# Fitting a two-helix minibinder to a DUF4376 protein

A tryptophan sits on a loop of the target, a DUF4376 domain-containing protein from Muribaculaceae, and both helices of a 69-residue minibinder rest against it. From there the binder runs along a target helix and a set of strands, out to a tyrosine on another loop.

The target sequence: MQRVQGNPQVALLECTNPVRNRWRVRWDVTTDAYGITSYMEQQLNHRPTVDEIKALISGWISDRTAARILTGFSYDGVPVWLSVENQSNYQRAYTQASLGLPGALPVTFKFGTDDAPVYRTFDTLPELEAFYTAYSAHIQNVQQEGWKAKDNIDLGLYSVD

The starting binder: SVEEDERRVEELKQQLVQAQNEQEQVAAAMIKEGVDLPKLKREFNRTQAKLASLIPQLKAAQAQLAADQ

Predicted complex (target, then binder):
Amino acid sequence: MQRVQGNPQVALLECTNPVRNRWRVRWDVTTDAYGITSYMEQQLNHRPTVDEIKALISGWISDRTAARILTGFSYDGVPVWLSVENQSNYQRAYTQASLGLPGALPVTFKFGTDDAPVYRTFDTLPELEAFYTAYSAHIQNVQQEGWKAKDNIDLGLYSVD
Amino acid sequence: SVEEDERRVEELKQQLVQAQNEQEQVAAAMIKEGVDLPKLKREFNRTQAKLASLIPQLKAAQAQLAADQ
């Protein structure tokens, strides 16, 4: 599947070759602030059922949610990759500092990439808590947007022949 | 000319959508592999830089087209 530029009046379910039983499913038709209309498109070798369309769109929303969590966060202008491993490491550091354990602070994290690393040291619990609060809010907001997007799938748009 | 301005705007729109599609594909690969791969992080940053470069070019081309009409 991929995003393509096209007409906002595009057919959401289209048979493109009846001899080969080729079909296209389209969703997320959007026109952005720059006047670009685009939509997601998937080609299939059969007419999809409503349940297959729901699974396709819902799976795409789940993957987009995970991708936005992983790649969509910056702190103090620096990208922070929220992999499961990094989230676990940040949570552990915050828990240890919150308990007042010896050596919990200062804590230093490596942000950025191996080629252009940005080392960030948090000296105090309030500094570390601000970071923890910021990335936790990002995760929660992206998850809620994903749940809302799944709840708003309108399968009635695909039930017309 | 207006015709040249229209061609430039359409070219930049296509490049922007292509760069967005590339970024989504790189992010999907990062999720599927479940690890912080330095190559995929560099590819994602490259797509982000390409998008950041294309947006002002598209705005400038749209302004030029509007001025020439």
């Amino acid at each position: 599947m991929q995003r393509v530029q096209g007409n906002p009046q595009v057919a959401l379910l289209e048979c493109t070759n009846p001899v080969r039983n080729r079909w296209r499913v389209r969703w997320d038709v959007t026109t952005d602030a720059y006047g670009i209309t685009s939509y997601m498109e998937q080609q299939l070798n059969h007419r999809p059922t409503v349940d297959e369309i729901k699974a396709l769109i819902s799976g795409w929303i789940s993957d987009r949610t995970a991708a936005r969590i992983l790649t969509g966060f910056s702190y103090d202008g620096v990208p922070v990759w929220l992999s499961v491993e990094n989230q676990s490491n940040y949570q552990r550091a915050y828990t240890q500092a919150s308990l007042g354990l010896p050596g919990a602070l200062p804590v230093t994290f490596k942000f950025g990439t191996d080629d252009a690393p940005v080392y960030r040291t948090f000296d105090t619990l309030p500094e570390l808590e601000a970071f923890y609060t910021a990335y936790s809010a990002h995760i929660q907001n992206v998850q809620q947007e994903g749940w809302k997007a799944k709840d708003n799938i309108d399968l009635g748009l695909y039930s017309v022949d | 000319s207006v015709e040249e301005d229209e061609r430039r705007v359409e070219e930049l729109k296509q490049q922007l959508v292509q760069a967005q599609n590339e970024q989504e594909q790189v992010a999907a690969a990062m999720i599927k592999e479940g690890v912080d791969l330095p190559k995929l992080k560099r590819e994602f940053n490259r797509t982000q830089a390409k998008l950041a470069s294309l947006i002002p070019q598209l705005k400038a081309a749209q302004a030029q087209l509007a001025a020439d009409q």

All structures and binding changes here come from computer predictions, with nothing measured at the bench. In each round, a script applies one or more mutations to the working design, the best binder so far.

## The tyrosine loop and the neighboring strands

Round 1 puts methionine in place of Leu58, which sits on the binder's second helix against the target's Tyr34. The mutation is predicted to be deleterious and is dropped. The variant has no reliable placement on the target, so any reason is a guess: flexible methionine may support the ring less well than branched leucine.

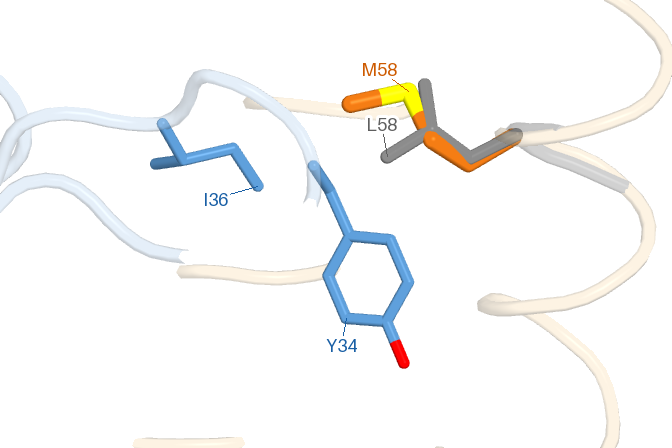
Methionine (orange) in place of Leu58 (gray), overlaid on the earlier pose, with the target's Tyr34 and Ile36 in blue. Each close-up shows one of several predicted models, with close polar atoms joined by dashes; the description keeps to bonds found in a majority of the models.

Round 2 combines glutamine in place of Glu24, leucine in place of Asp36, tryptophan in place of Phe44 and isoleucine in place of Leu58. Glu24 forms a salt bridge with the target's Arg3, Phe44 lies against its Thr71 and Trp81, and Leu58 meets its Tyr34, while Asp36 has no regular partner. The set is predicted to be severely damaging. No dependable complex emerges, though the lost charge pair and the larger ring are plausible causes.

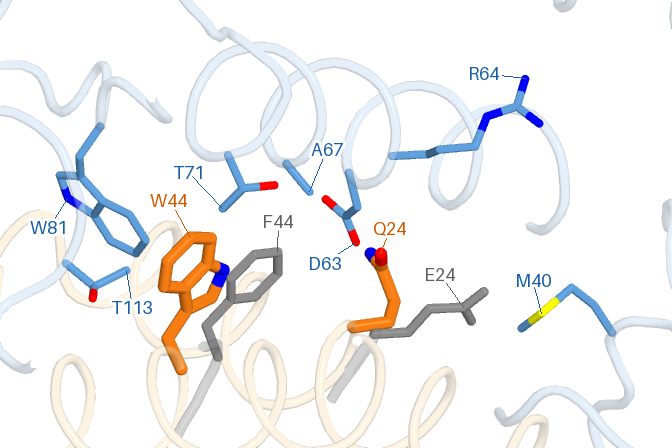
Tryptophan in place of Phe44 and glutamine in place of Glu24, with target residues including Met40, Thr71 and Trp81.

Round 3 stays on the first helix, with arginine in place of Glu10, methionine in place of Lys13, aspartate in place of Asn21 and lysine in place of Glu24. In order, the originals touch the target's Gln5, its Ile36, its Gln2 and Arg3 backbone, and its Arg3 side chain. The predicted effect is strongly deleterious, and the pose is uncertain. Lysine at 24 could repel the arginine that glutamate attracts.

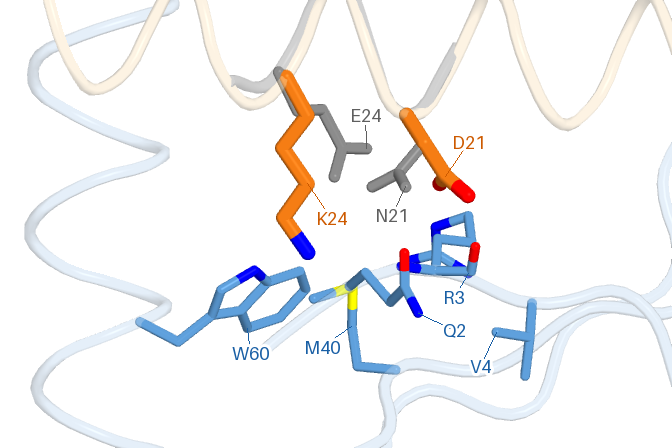
Lysine in place of Glu24 and aspartate in place of Asn21, overlaid near the target's Gln2 and Arg3.

In round 4, tyrosine goes in place of Lys13, which leans on the target's Ile36, and proline in place of Arg42, which pairs with the target's Asp115. This is predicted to be damaging. The new contacts are unclear, but proline lacks the charge and tends to break helices.

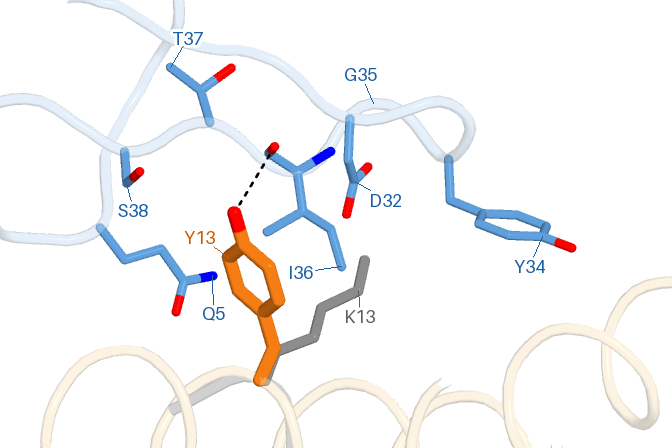
Tyrosine in place of Lys13, near the target's Gly35 and Ile36.

## Between the strands and the target helix

Round 5 brings serine in place of both Glu10 and Asn21, glutamate in place of Ile31 and isoleucine in place of Glu33. The first two originals hydrogen-bond to the target's first strand, Ile31 nestles against its Ala66, Ala67 and Leu70, and Glu33 makes no lasting contact. Together the mutations are predicted to be highly damaging, leaving no trustworthy pose. Lost hydrogen bonds and a charge facing a nonpolar patch may both contribute.

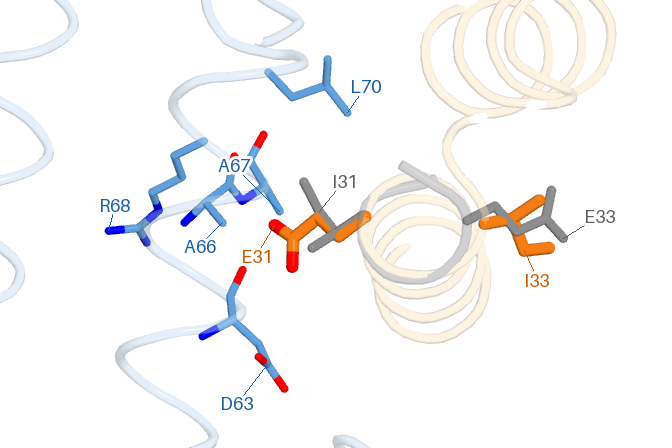
Glutamate in place of Ile31 and isoleucine in place of Glu33, overlaid by the target's Ala66, Ala67 and Leu70.

Round 6 tries threonine in place of Asn21, the partner of the target's Gln2 and Arg3, and arginine in place of Leu58, beside its Tyr34. The pair is predicted to be strongly deleterious, and the binder cannot be placed with confidence. Threonine suits helices poorly and arginine adds charge to a packing site, so either could be responsible.

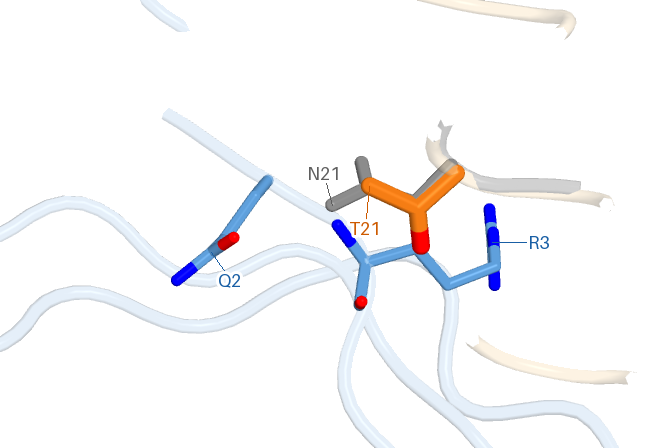
Threonine in place of Asn21, overlaid beside the target's Gln2 and Arg3.

Round 7 has isoleucine in place of both Val9 and Glu33, neither a steady contact, plus serine in place of Asn21 at the target's first strand and glutamine in place of Ile31 at its helix. The prediction is severely damaging, again without a credible pose. Disturbing two separate contact points may be too much. The starting binder remains the working design.

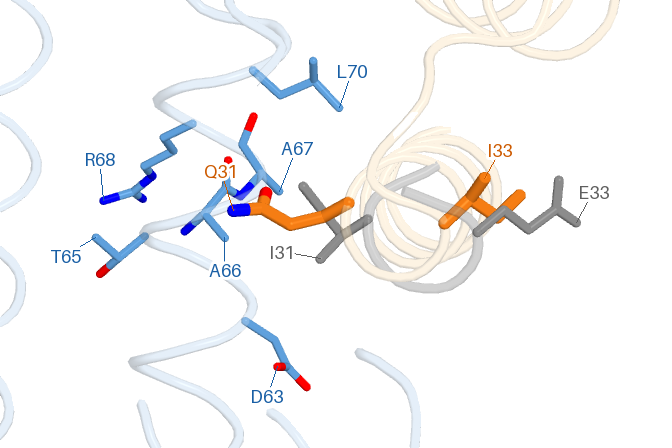
Glutamine in place of Ile31 and isoleucine in place of Glu33, overlaid near the target's Ala66 and Leu70.

## Two target aspartates

Round 8 places lysine in place of Arg42, the salt-bridge partner of the target's Asp115. The swap is predicted to be neutral and is not kept. Lysine makes the same bridge, which suggests that either positive side chain serves.

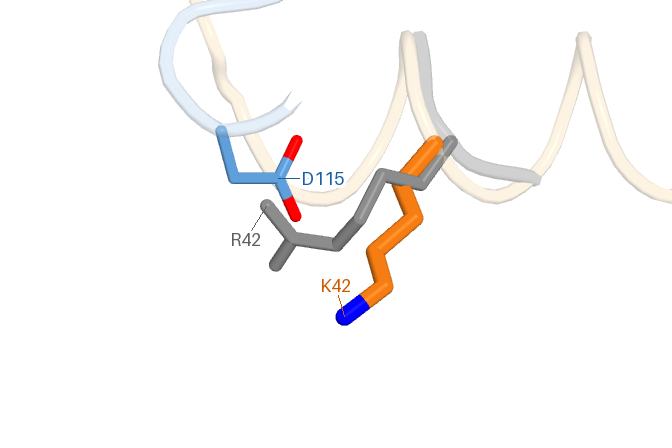
Lysine in place of Arg42, with the target's Asp115.

Round 9 introduces arginine in place of Gln20, a first-helix residue that only grazes the target's Arg3 and Asp32. It is predicted to be strongly beneficial and joins the working design. Arg20 forms a salt bridge with that aspartate, and the binder's Lys13 gains a hydrogen bond to the backbone of the target's Gly35. Added length and positive charge probably turn a near miss into a useful pairing.

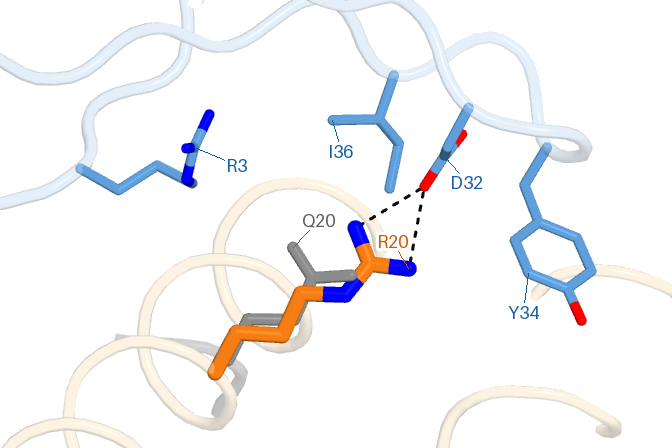
Arginine in place of Gln20, with the target's Arg3 and Asp32.

Round 10 pairs lysine in place of that Arg20 with glutamate in place of Ile31, which covers the target's Ala66, Ala67 and Leu70. The result is predicted to be highly deleterious. Lysine still bridges to the target's Asp32, whereas glutamate reaches only Ala66 of the three. A carboxylate on a nonpolar surface is the likelier cause, though neither mutation is tested alone.

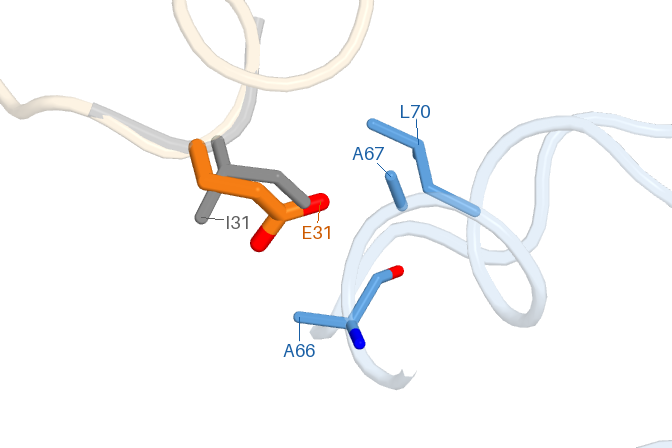
Glutamate in place of Ile31, facing the target's Ala66, Ala67 and Leu70.

## Nonpolar patches and the strand edge

Round 11 sets phenylalanine in place of Leu58, against the target's Tyr34. This one mutation is predicted to be severely damaging. The ring touches the target's Tyr34 and Ile36, but the binder's Ile55 leaves that tyrosine, Lys13 loses its backbone hydrogen bond and Arg42 its salt bridge. Despite gains elsewhere, the extra bulk may unsettle the fit.

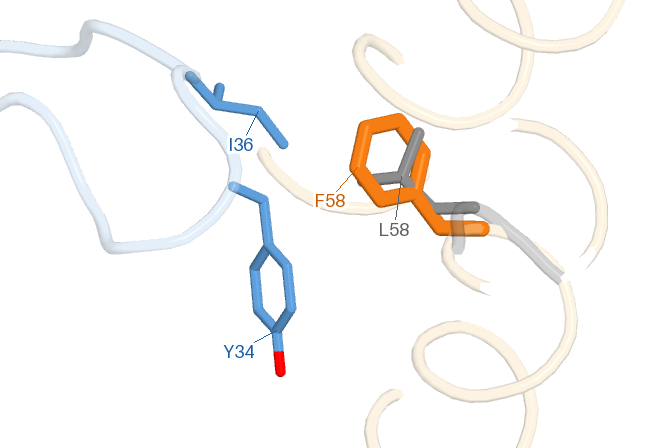
Phenylalanine in place of Leu58, with the target's Tyr34 and Ile36.

Round 12 uses arginine in place of Gln14, phenylalanine in place of Leu16, aspartate in place of Asn21 and alanine in place of Ile31. The originals respectively brush the target's Gln5, rest on its Ile36, bond to its Arg3 backbone and cover its helical patch. The combination is predicted to be tolerated, with no real gain, and is set aside. Asp21 adds contact with the target's Gln2, but Ala31 keeps only its Ala66, and the binder's Arg20 and Arg42 lose their salt bridges. Gains and losses may cancel.

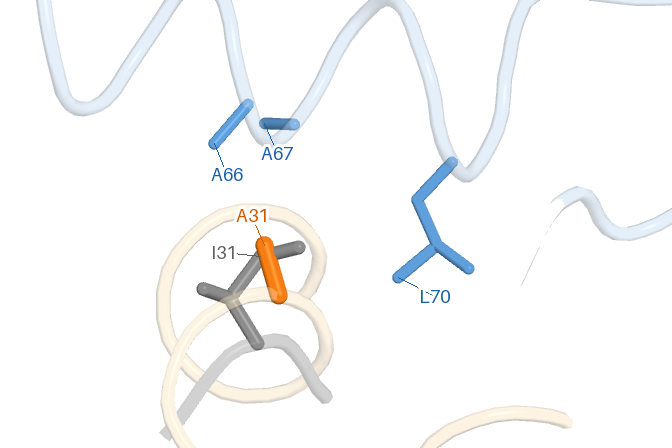
Alanine in place of Ile31, opposite the target's Ala66, Ala67 and Leu70.

Round 13 tests leucine in place of Asn21, which bonds to the target's Arg3 backbone, and glutamine in place of Arg42, which bridges to its Asp115. A strongly deleterious effect is predicted. Gln42 still hydrogen-bonds to the aspartate, but Leu21 hardly reaches the arginine, and the binder's Glu10 lets go of the target's Gln5. Leucine's side chain cannot hydrogen-bond, which may loosen the hold on this strand.

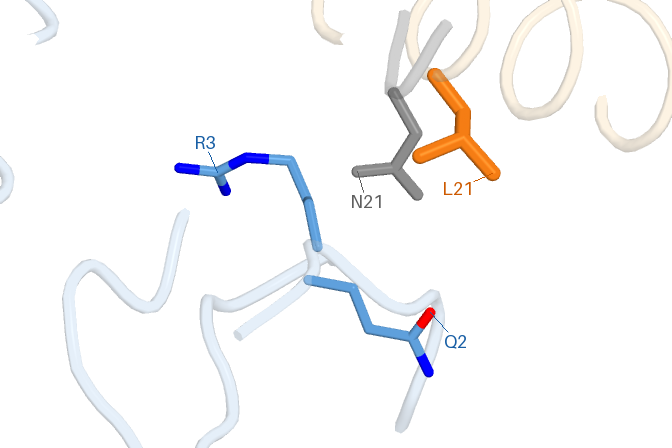
Leucine in place of Asn21, by the target's Gln2 and Arg3.

Round 14 puts aspartate in place of the same Asn21, and proline in place of Val35, a binder loop residue without a consistent partner. The pair is predicted to be advantageous, and both are carried forward. Asp21 keeps the backbone bond and adds the target's Gln2, while Pro35 meets its Leu70 and Ser83. The binder's Arg42 loses its salt bridge. Better strand contact or a stiffer loop could explain the gain.

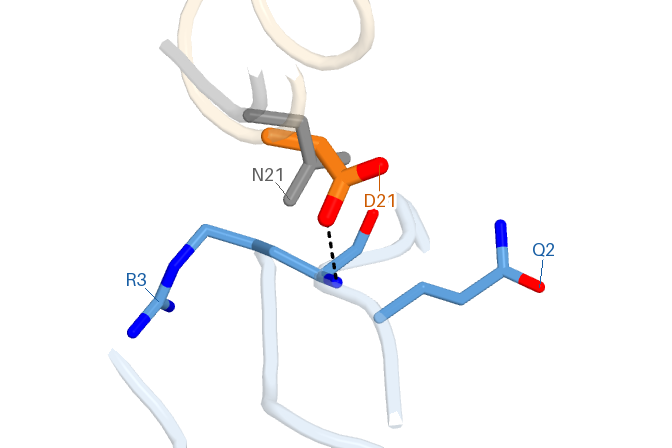
Aspartate in place of Asn21, by the target's Gln2 and Arg3.

Round 15 combines phenylalanine in place of Lys13, tyrosine in place of Arg20, glutamine in place of Asp21 and lysine in place of Pro35. The outgoing residues contact the target's Ile36, Asp32, first strand, and Leu70 and Ser83, in that order. These mutations are predicted to be highly damaging. Without a reliable pose the cause stays open, though tyrosine cannot reproduce the arginine's salt bridge.

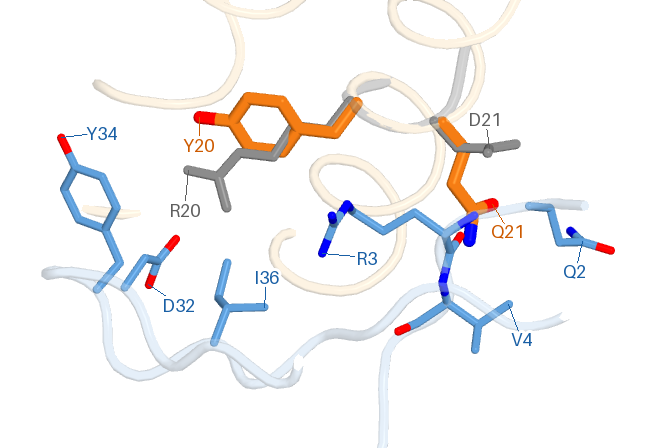
Tyrosine in place of Arg20 and glutamine in place of Asp21, overlaid near the target's Gln2, Arg3 and Asp32.

## The tryptophan loop and the margins

Round 16 brings threonine in place of Gln18, phenylalanine in place of Asn45, isoleucine in place of Leu51 and leucine in place of Ile55. Asn45 skims the target's Trp81 and Thr113, Ile55 touches its Tyr34, and the other two have no stable contact. The set is predicted to be beneficial, and all four enter the working design. Phe45 settles against the target's Pro79, Trp81 and Thr113, Leu55 stays on the tyrosine, and Thr18 and Ile51 remain uninvolved. The new aromatic packing is a plausible reason, but its share is not isolated.

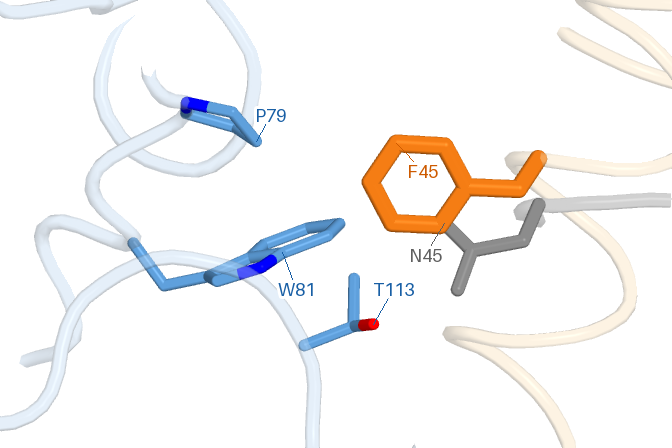
Phenylalanine in place of Asn45, with the target's Pro79, Trp81 and Thr113.

Round 17 has arginine in place of Lys13, glutamine in place of Glu24, phenylalanine in place of Ile31 and aspartate in place of Glu33. Beforehand, Lys13 touches the target's Ile36, Glu24 pairs with its Arg3, Ile31 covers its Asp63, Ala66 and Ala67, and Glu33 grazes its Ser83 and Val84. The outcome is predicted to be severely deleterious. Arg13 adds the target's Gln5, but Gln24 loses the salt bridge, Phe31 reaches only the target's Ala66, and Asp33 has no steady partner. The missing charge and an oversized ring are reasonable suspects.

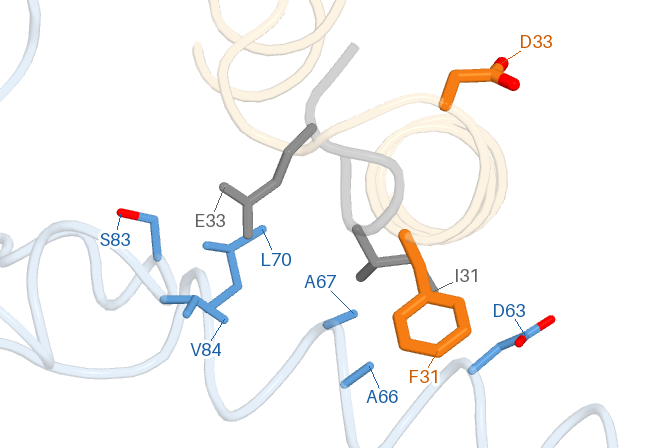
Phenylalanine in place of Ile31 and aspartate in place of Glu33, near the target's Ala66, Ser83 and Val84.

Round 18 puts alanine in place of Glu3, which has no regular target contact. It is predicted to be neutral and is not adopted. Alanine finds no partner either, probably because this end of the first helix lies outside the interface.

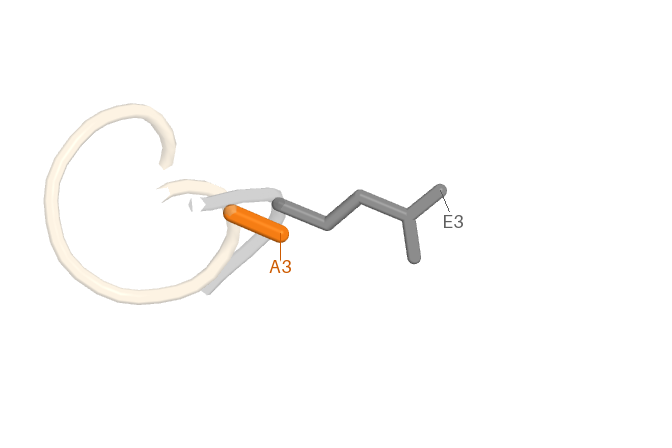
Alanine in place of Glu3, with no target residue near enough to show.

## The whole interface

The best design is the one from round 16, predicted to bind far better than the start. It carries Thr18, Arg20, Asp21, Pro35, Phe45, Ile51 and Leu55, and its interface is modelled with confidence.

The final binder: SVEEDERRVEELKQQLVTARDEQEQVAAAMIKEGPDLPKLKREFFRTQAKIASLLPQLKAAQAQLAADQ

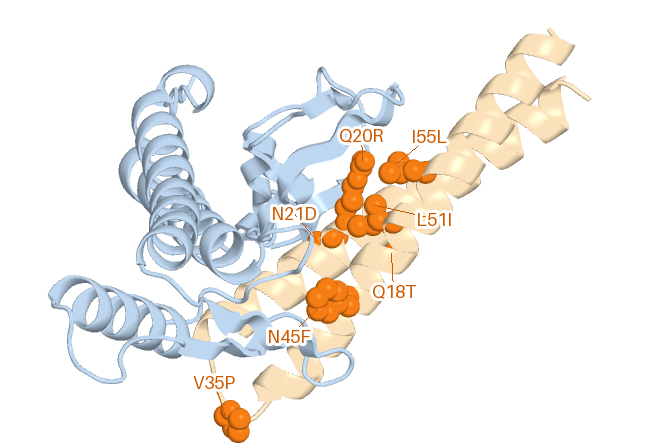
The final complex, with the target pale blue, the binder pale orange and the mutated side chains as orange spheres.

Along the target's strands, the predictions favor matched charges and hydrogen bonds. The clearest case is arginine at binder position 20, facing the target's Asp32. Glutamate at 24 pairs with the target's Arg3, and aspartate or asparagine at 21 bonds to that arginine's backbone. Other residues at 21 and 24 appear only in losing variants, though always alongside further mutations. The binder's Glu10 and Gln14 hydrogen-bond to the target's Gln5, while its own Lys13, Leu16 and Val17 supply packing nearby.

Elsewhere they favor nonpolar side chains of well-matched size. Leucine at 58 suits the target's Tyr34 better than methionine or phenylalanine, with support from binder residues Leu55 and Gln62. Isoleucine at 31 covers the target helix, although alanine is tolerated in one combination. The binder's Met30, Lys41, Phe44 and Phe45 gather around the target's Thr71 and Trp81. Phenylalanine at 45 and proline at 35 each belong to an improving set, while the salt bridge from position 42 appears dispensable.

The predictions argue against extra bulk at 58 and, less directly, against a charged, polar or aromatic side chain at 31, removing the acid at 24, or putting proline inside the second helix.